# Fitting a minibinder to Mini-ribonuclease 3

How does a small protein grip a surface where nonpolar side chains lie among hydroxyl groups and positive charges? It has to cover the greasy parts while offering partners to the polar groups it shields from water. This site on Mini-ribonuclease 3, from a Bacillota bacterium, poses that problem across both helices and loops.

The target sequence is: MNDLPTLSTQDAQQLPALQLAYIGDAVYELAIREHLLNLGHIRTNQLHQETVHWVQAKAQAMAAHLLLPQLTEEEAAIFYRGRNVKPLRIPKNASVSEYCYSTALEALVGYLYLTGQKDRLQTLLQIILLNKPHEEQTQGG

The starting binder, a helical protein of 71 residues, is: MTEDERIDARARELAQEEIDRMLAERPPEEWTEFETYDRVFSAVVDEEPAVLDFGEDYQDRVIDDARRAAQ

Folding the sequences together gives this model.
């Protein structure tokens, strides 16, 4: 039994978007790290650097824009709740809009995870992973 | 002018400026709906983040008004 308890969609929809994003941040980073390990990266600092590239607000905002046309009405509602949250603090490396869209992506990821929609979450993550640039790593590097 | 009225006027100015830039690039028939919403939303909140206090309906109205003026 590997599954954590899940919430009904009704219960998850009652959570604040920032709480959904809080969970989604961890879930998204885990998925990125698993993806990068499967590509065969050799050095830990290269793995860390690549992970940061994928999860920084600018990159997450780009991923969010890629997903938006793919979303169901239910998913878009969660996404927009995340986008429209007023930031408490904006990182110096990101614009307000980039942060808003990164929060939207994380809220959606958190929502799908907490409601146990694993197949849908994997489908959306694969869209992101297959459409972002990545550079080939040399063997032995 | 109230602070809210000043924020609203600025937000609508920013939206129109971004729509004008899009018009200079290509005709509206070539715009995608998501591209339009993304660019206008970003142009407004990056310069006037206080609009995030006005609620989701407000931002959609600003974007729709600017799109309608372009067509």
């Amino acid at each position: 039994m590997n599954d954590l308890p899940t919430l009904s969609t009704q219960d998850a929809q009652q959570l604040p978007a920032l709480q959904l994003a809080y969970i989604g941040d961890a879930v998204y980073e885990l998925a990125i790290r698993e993806h990068l390990l499967n590509l065969g990266h050799i050095r830990t600092n290269q793995l860390h650097q690549e992970t940061v590239h994928w999860v920084q607000a600018k990159a997450q905002a780009m991923a969010a824009h890629l997903l938006l046309p793919q979303l169901t009405e239910e998913e878009a509602a969660i996404f927009y709740r995340g986008r429209n949250v007023k930031p408490l603090r904006i990182p110096k490396n990101a614009s307000v809009s980039e942060y808003c869209y990164s929060t939207a992506l994380e809220a959606l990821v958190g929502y799908l995870y907490l409601t146990g929609q694993k197949d849908r979450l994997q489908t959306l993550l694969q869209i992101i992973l297959l459409n972002k640039p990545h550079e080939e790593q040399t063997q032995g590097g | 002018m109230t602070e809210d009225e000043r924020i609203d006027a600025r937000a609508r100015e920013l939206a129109q400026e971004e729509i004008d830039r899009m018009l200079a690039e290509r005709p509206p028939e070539e715009w995608t709906e998501f591209e339009t919403y993304d660019r206008v939303f970003s142009a407004v909140v990056d310069e006037e983040p206080a609009v995030l206090d006005f609620g989701e309906d407000y931002q959609d109205r600003v974007i729709d008004d600017a799109r309608r003026a372009a067509q």

Every structure and binding outcome here is predicted rather than measured. Each candidate carries mutations to the parent sequence, meaning the best binder so far.

## 1. Positions 46 and 52

Binder D46, in helix 2, hydrogen-bonds to target S95 and S97, while L52, in helix 3, rests against target K86, P87 and C100. Would D to N at position 46 with L to V at position 52 weaken or strengthen binding?

Weaken it, most likely. No reliable complex emerges. Valine may be too short to reach the target loop, but the two effects cannot be separated.

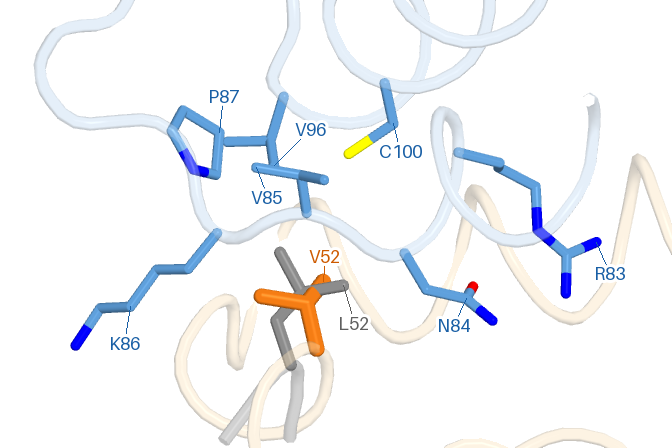
L to V at position 52, overlaid on the parent's pose near target K86, P87 and C100, with the old side chain gray, the new orange and the target blue. In every panel, a dashed line is a polar contact in that particular model; the discussion ignores those that don't recur across predictions.

## 2. Position 45

Binder V45, in helix 2, sits against target V96 and S97. Is V to R at position 45 good or bad for binding?

Bad, by prediction. The binder finds no convincing placement, perhaps because a long, charged side chain suits this small contact poorly.

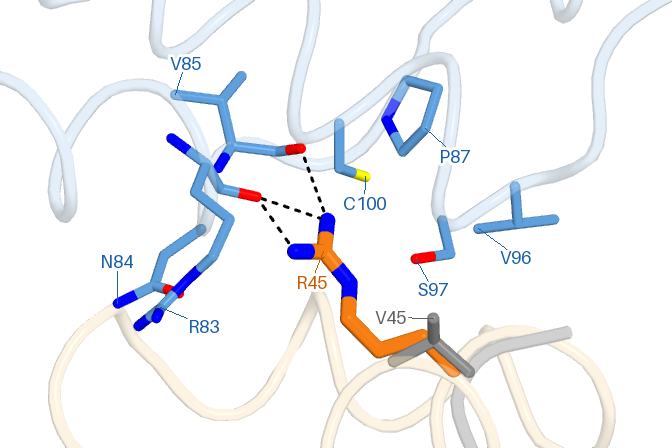
V to R at position 45, near target R83, V96 and S97.

## 3. Position 45

What does V to I at position 45, at that same contact with target V96 and S97, do to complex formation?

It is predicted to make little difference, so valine stays. Isoleucine touches the same residues, suggesting that its extra carbon fits but adds little.

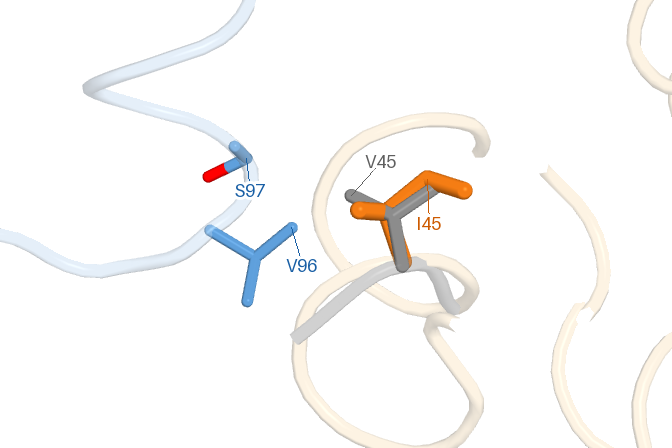
V to I at position 45, beside target V96 and S97.

## 4. Positions 41, 42 and 46

Along binder helix 2, F41 lies against target R83, C100 and Y101, S42 grazes target S97 and Y101, and D46 bonds to the target serines. Do F to Q at position 41, S to Y at position 42 and D to T at position 46 improve, impair or maintain binding?

They likely impair it, and the arrangement becomes uncertain. Losing the aromatic ring is one plausible cause among several.

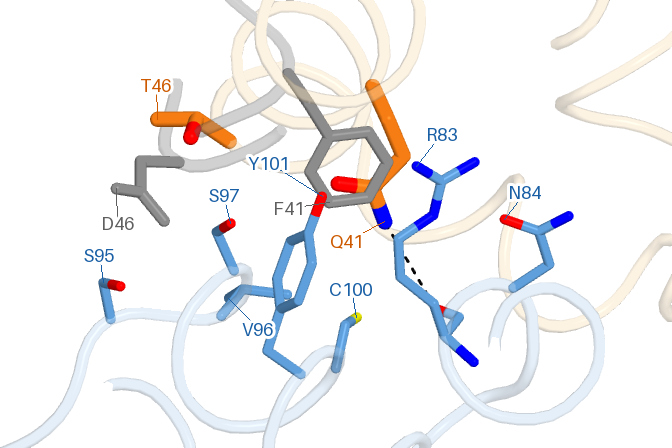
F to Q at position 41 and D to T at position 46, near target R83, S95, S97 and Y101.

## 5. Positions 34 and 41

Binder F34, also in helix 2, covers target L68 and P69, while F41 meets target R83, C100 and Y101. How does a candidate with F to L at position 34 and F to W at position 41 compare with the parent sequence?

Its predicted affinity is far higher, and both mutations carry forward. L34 keeps the same partners, and W41 adds target S97. Binder Y37 now leans on and hydrogen-bonds to target R83, binder D38 trades a hydrogen bond with target H65 for one with Y80, and binder L52 loses target C100. The larger ring may reseat the helix, though neither mutation is tested alone.

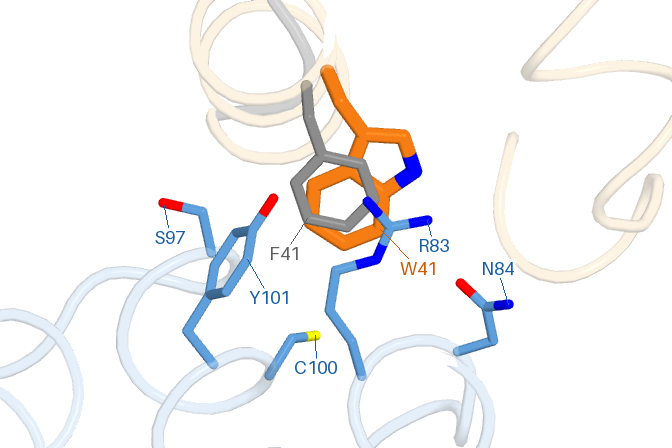
F to W at position 41, among target R83, S97, C100 and Y101.

## 6. Positions 38 and 54

Binder D38, in helix 2, hydrogen-bonds to target Y80 and Y101 and forms a salt bridge with R83. Binder F54, in helix 3, has no lasting target contact. Would D to E at position 38 with F to R at position 54 be preferred for engaging the target?

No, the parent sequence is expected to bind far better. The candidate has no dependable pose, so contacts cannot show which mutation is responsible.

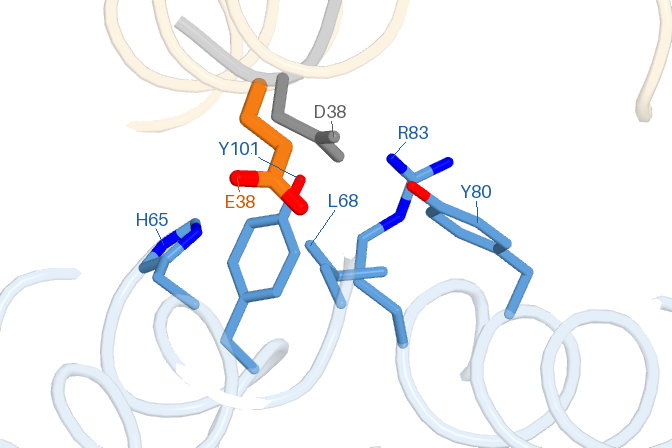
D to E at position 38, overlaid on the parent's pose near target Y80, R83 and Y101.

## 7. Position 52

Binder L52 now rests only on target K86. Would L to M at position 52 make binding weaker or stronger?

Stronger, most likely, and this becomes the parent sequence. Methionine reaches target N84, K86, P87 and C100, probably because its flexible, unbranched chain follows the loop's contour.

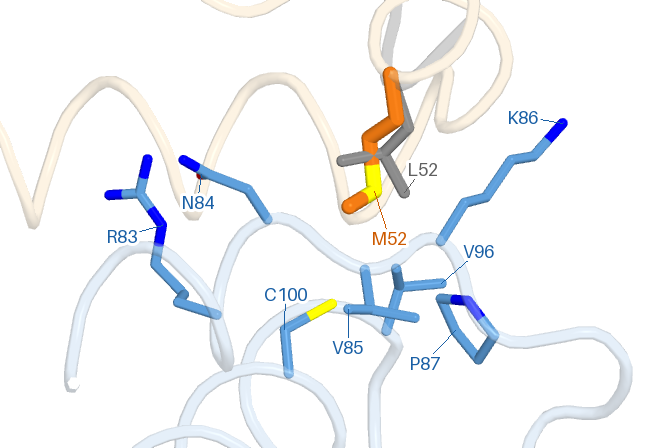
L to M at position 52, near target N84, K86, P87 and C100.

## 8. Positions 38 and 48

Binder D38 engages target Y80, R83 and Y101, whereas E48, in a binder loop, has no regular target partner. Is D to E at position 38 with E to N at position 48 good or bad for binding?

Very bad, as modelled. The binder sits differently, with E38 merely brushing target V85 and N48 still unengaged. What drives the move is unclear.

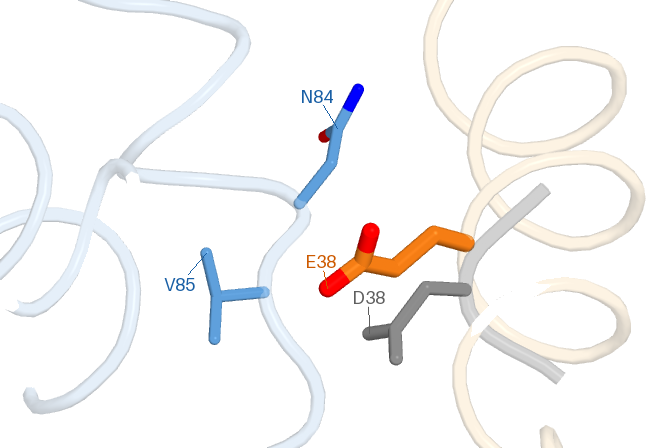
D to E at position 38 near target N84 and V85, with the parent overlaid on the new pose.

## 9. Positions 37 and 46

Binder Y37 hydrogen-bonds to target R83, and binder D46 to target S95, S97 and the backbone of V96 and S97. How do Y to F at position 37 and D to T at position 46 affect complex formation?

It is predicted to be strongly disfavoured, with no settled pose. Phenylalanine lacks the hydroxyl and threonine the carboxylate, so either could cost hydrogen bonds.

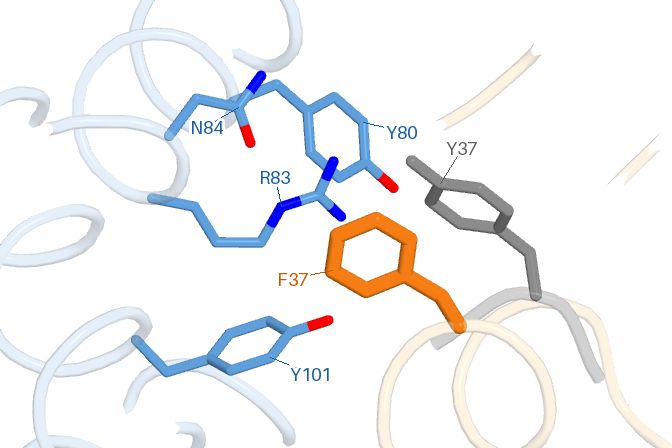
Y to F at position 37, near target Y80, R83 and N84.

## 10. Positions 38, 46 and 52

Binder D38 and D46 hold the polar groups around target R83 and S97, while binder M52 lines the target loop. Do D to T at position 38, D to E at position 46 and M to A at position 52 improve, impair or maintain binding?

They likely impair it severely. No credible complex forms, perhaps because charge pairing, hydrogen-bond geometry and packing all change together.

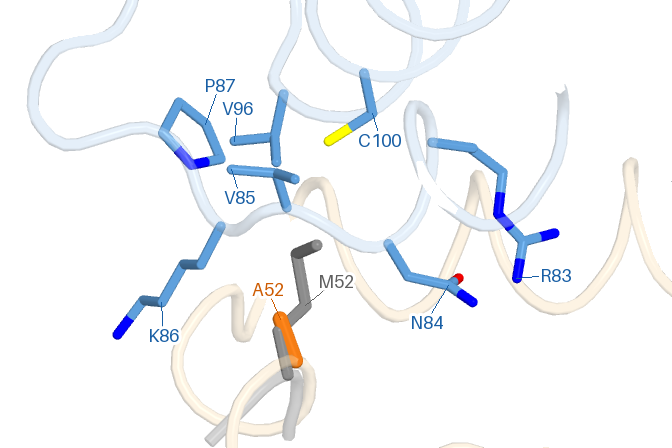
M to A at position 52, overlaid on the parent's pose near target K86, P87 and C100.

## 11. Positions 13, 38 and 46

Binder E13, in helix 1, makes no consistent target contact, unlike D38 by target R83 and D46 by target S97. How does affinity compare after E to R at position 13, D to R at position 38 and D to G at position 46?

It is predicted to fall far short of the parent's, and the placement is unresolved. Arginine at 38 may repel target R83, while glycine offers no side chain for bonding.

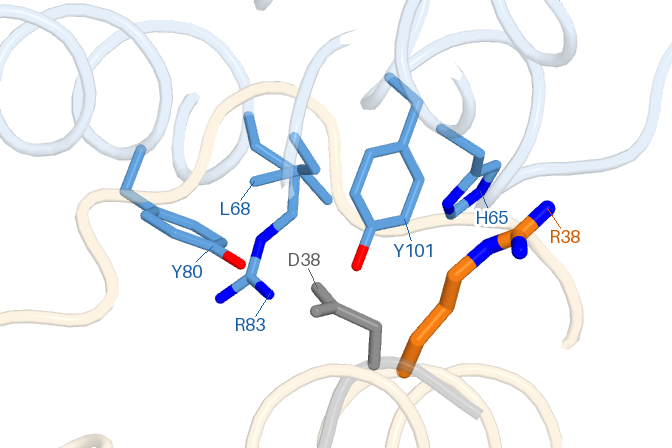
D to R at position 38, overlaid on the parent's pose near target Y80, R83 and Y101.

## 12. Positions 37, 38 and 41

Binder Y37, D38 and W41 all touch target R83. Would Y to G at position 37, D to E at position 38 and W to F at position 41 give a preferable binder?

No, the parent sequence is computed to bind far better. No trustworthy pose appears. Aromatic surface shrinks, and glycine may also loosen the helix.

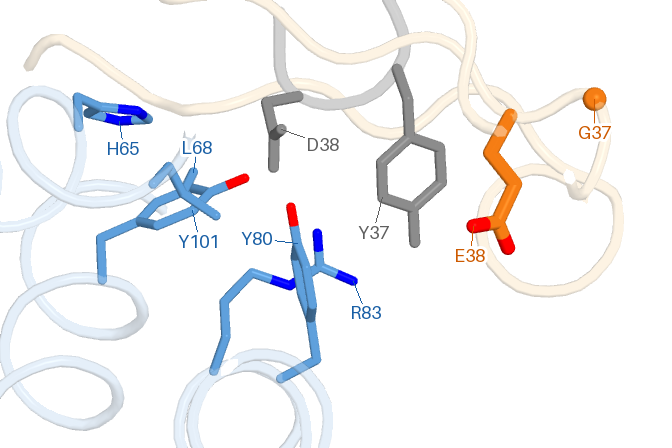
Y to G at position 37 and D to E at position 38, overlaid on the parent's pose near target Y80, R83 and Y101.

## 13. Positions 42 and 45

Binder S42 skims target S97 and Y101, and binder V45 meets target V96 and S97. Would S to I at position 42 with V to P at position 45 make binding weaker or stronger?

Much weaker, most likely, with no clear docking. Proline may distort helix 2, although crowding by isoleucine could contribute.

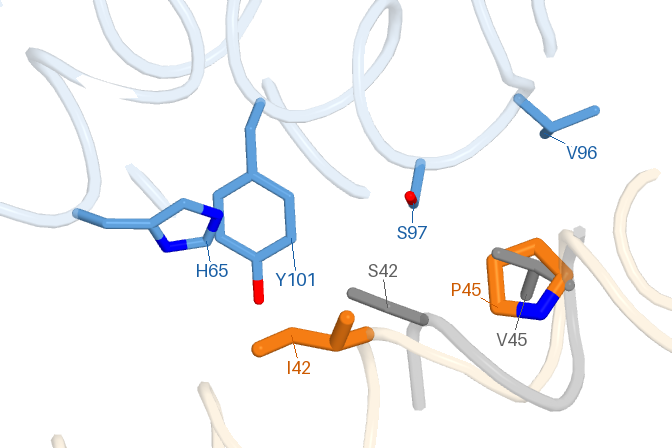
S to I at position 42 and V to P at position 45, near target V96, S97 and Y101.

## 14. Positions 38, 56 and 60

Binder D38 bonds to target Y80, R83 and Y101. In binder helix 4, E56 hydrogen-bonds to target N84, and D60 has no stable target contact. Are D to E at position 38, E to A at position 56 and D to K at position 60 good or bad for binding?

Good, by prediction, and all three carry forward. E38 keeps the polar bonds and adds packing against target L68 and Y80. A56 hardly reaches target N84, and K60 stays unengaged. Glutamate's reach may help, but it also appears in much poorer candidates, so its companions seem to matter.

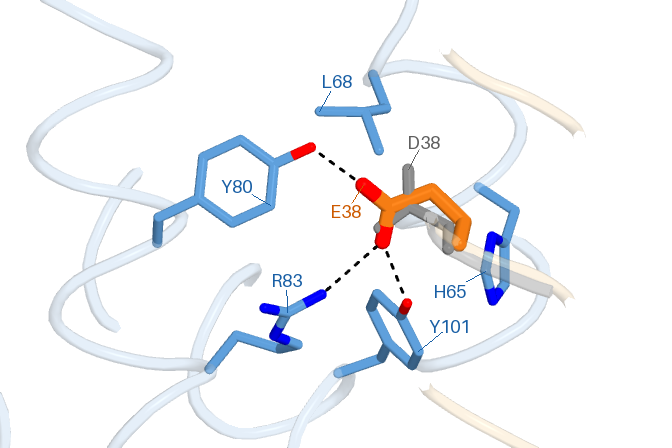
D to E at position 38, among target L68, Y80, R83 and Y101.

## 15. Positions 38 and 46

Binder E38 touches target L68, Y80, R83 and Y101, and binder D46 holds target S95 through S97. What do E to D at position 38 and D to N at position 46 do to complex formation?

They are predicted to leave it about the same, and the parent sequence stays. D38 keeps the polar bonds but loses target L68. N46 bonds to target S95 and the neighbouring backbone, while binder S42 picks up target S97. Charge at 46 therefore seems dispensable here.

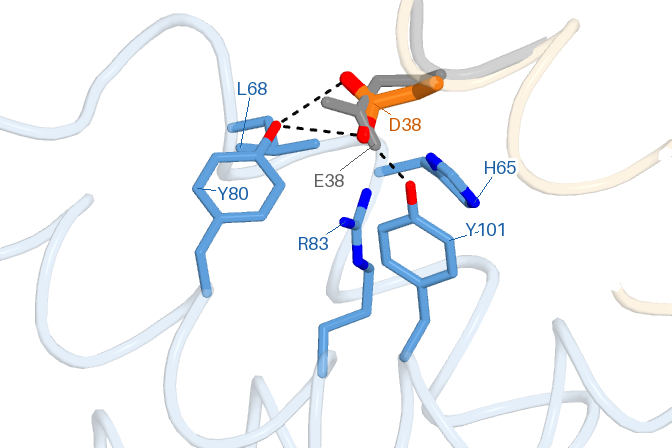
E to D at position 38, near target Y80, R83 and Y101.

## 16. Position 46

Binder D46 bonds to the serines and backbone where a target helix begins. Does D to E at position 46 improve, impair or maintain binding?

It likely impairs it greatly, leaving no well-defined complex. Since the charge is unchanged, the extra length probably spoils the hydrogen-bond geometry.

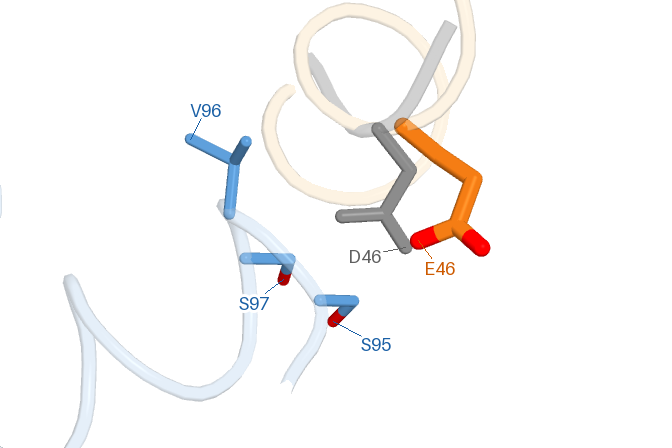
D to E at position 46, beside target S95, V96 and S97.

## 17. Position 34

Binder L34 covers target L68 and P69. How does a candidate with L to E at position 34 compare with the parent sequence?

Its predicted affinity falls short. E34 keeps target L68 but loses P69, suggesting that a carboxylate covers this nonpolar patch poorly.

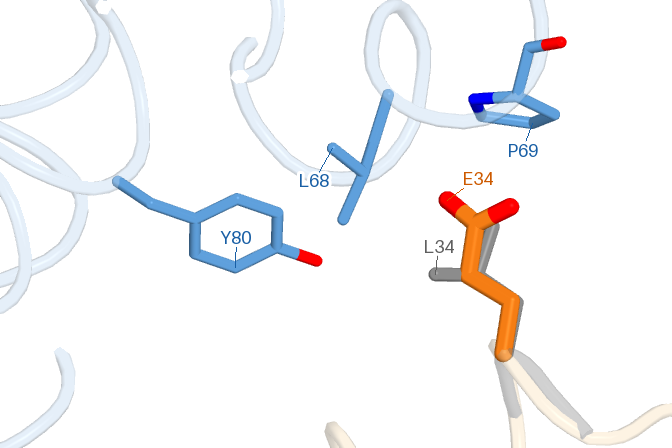
L to E at position 34, near target L68, P69 and Y80.

## 18. Position 16

Binder Q16, in helix 1, has no persistent contact with the target. Would Q to R at position 16 be preferred?

No, neither version is expected to bind better, so the parent sequence stays. R16 also lacks a target partner, which probably explains the tie.

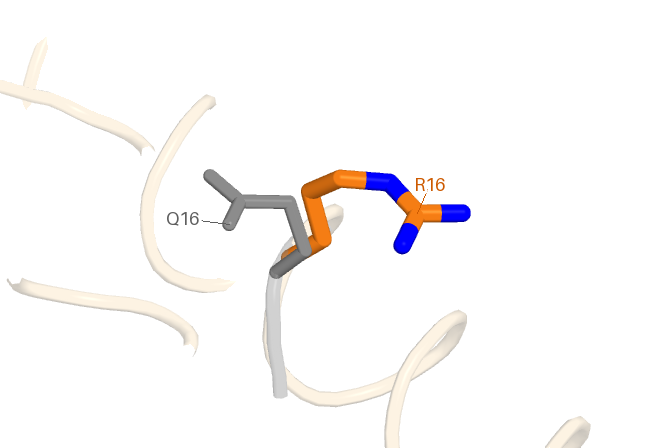
Q to R at position 16, with no target residue close enough to draw.

## What this target asks of a binder

Candidate 14 is the best overall and is predicted to bind far better than the start, with a confidently modelled interface. Its new residues are L34, E38, W41, M52, A56 and K60.

Its sequence is: MTEDERIDARARELAQEEIDRMLAERPPEEWTELETYERVWSAVVDEEPAVMDFGADYQKRVIDDARRAAQ

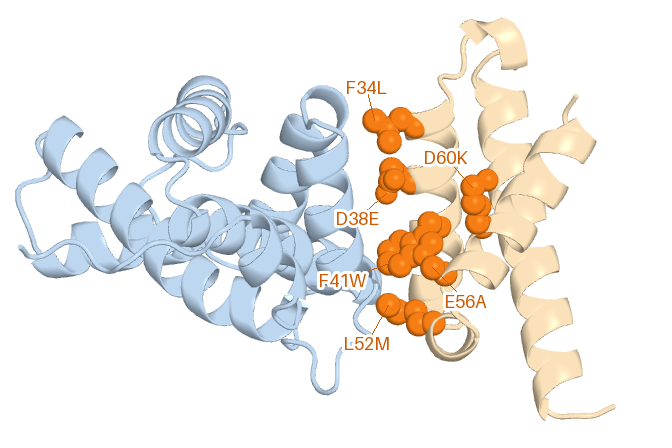
The final complex, with the target pale blue, the binder pale orange and side chains that differ from the start as orange spheres.

The predictions favor an interface carried mainly by binder helix 2. They favor a nonpolar residue at 34 for target L68 and P69, and a compact one, valine or isoleucine, at 45 for target V96. Around target R83, they favor tyrosine at 37, tryptophan at 41 and an acid at 38 that also bonds to target Y80 and Y101. Aspartate serves at 38, as does glutamate in some sequences. Position 46 suits a short hydrogen-bond acceptor: aspartate or, in one setting, asparagine. In helix 3, P49 rests on target V96, flexible M52 follows the target loop, and D53 pairs with target K86.

The predictions argue against glutamate at 34 or 46 and arginine at 45. Less certainly, because these mutations come with others, they also discourage losing the acid at 38, shrinking 41 or 52, and placing glycine or proline in helix 2.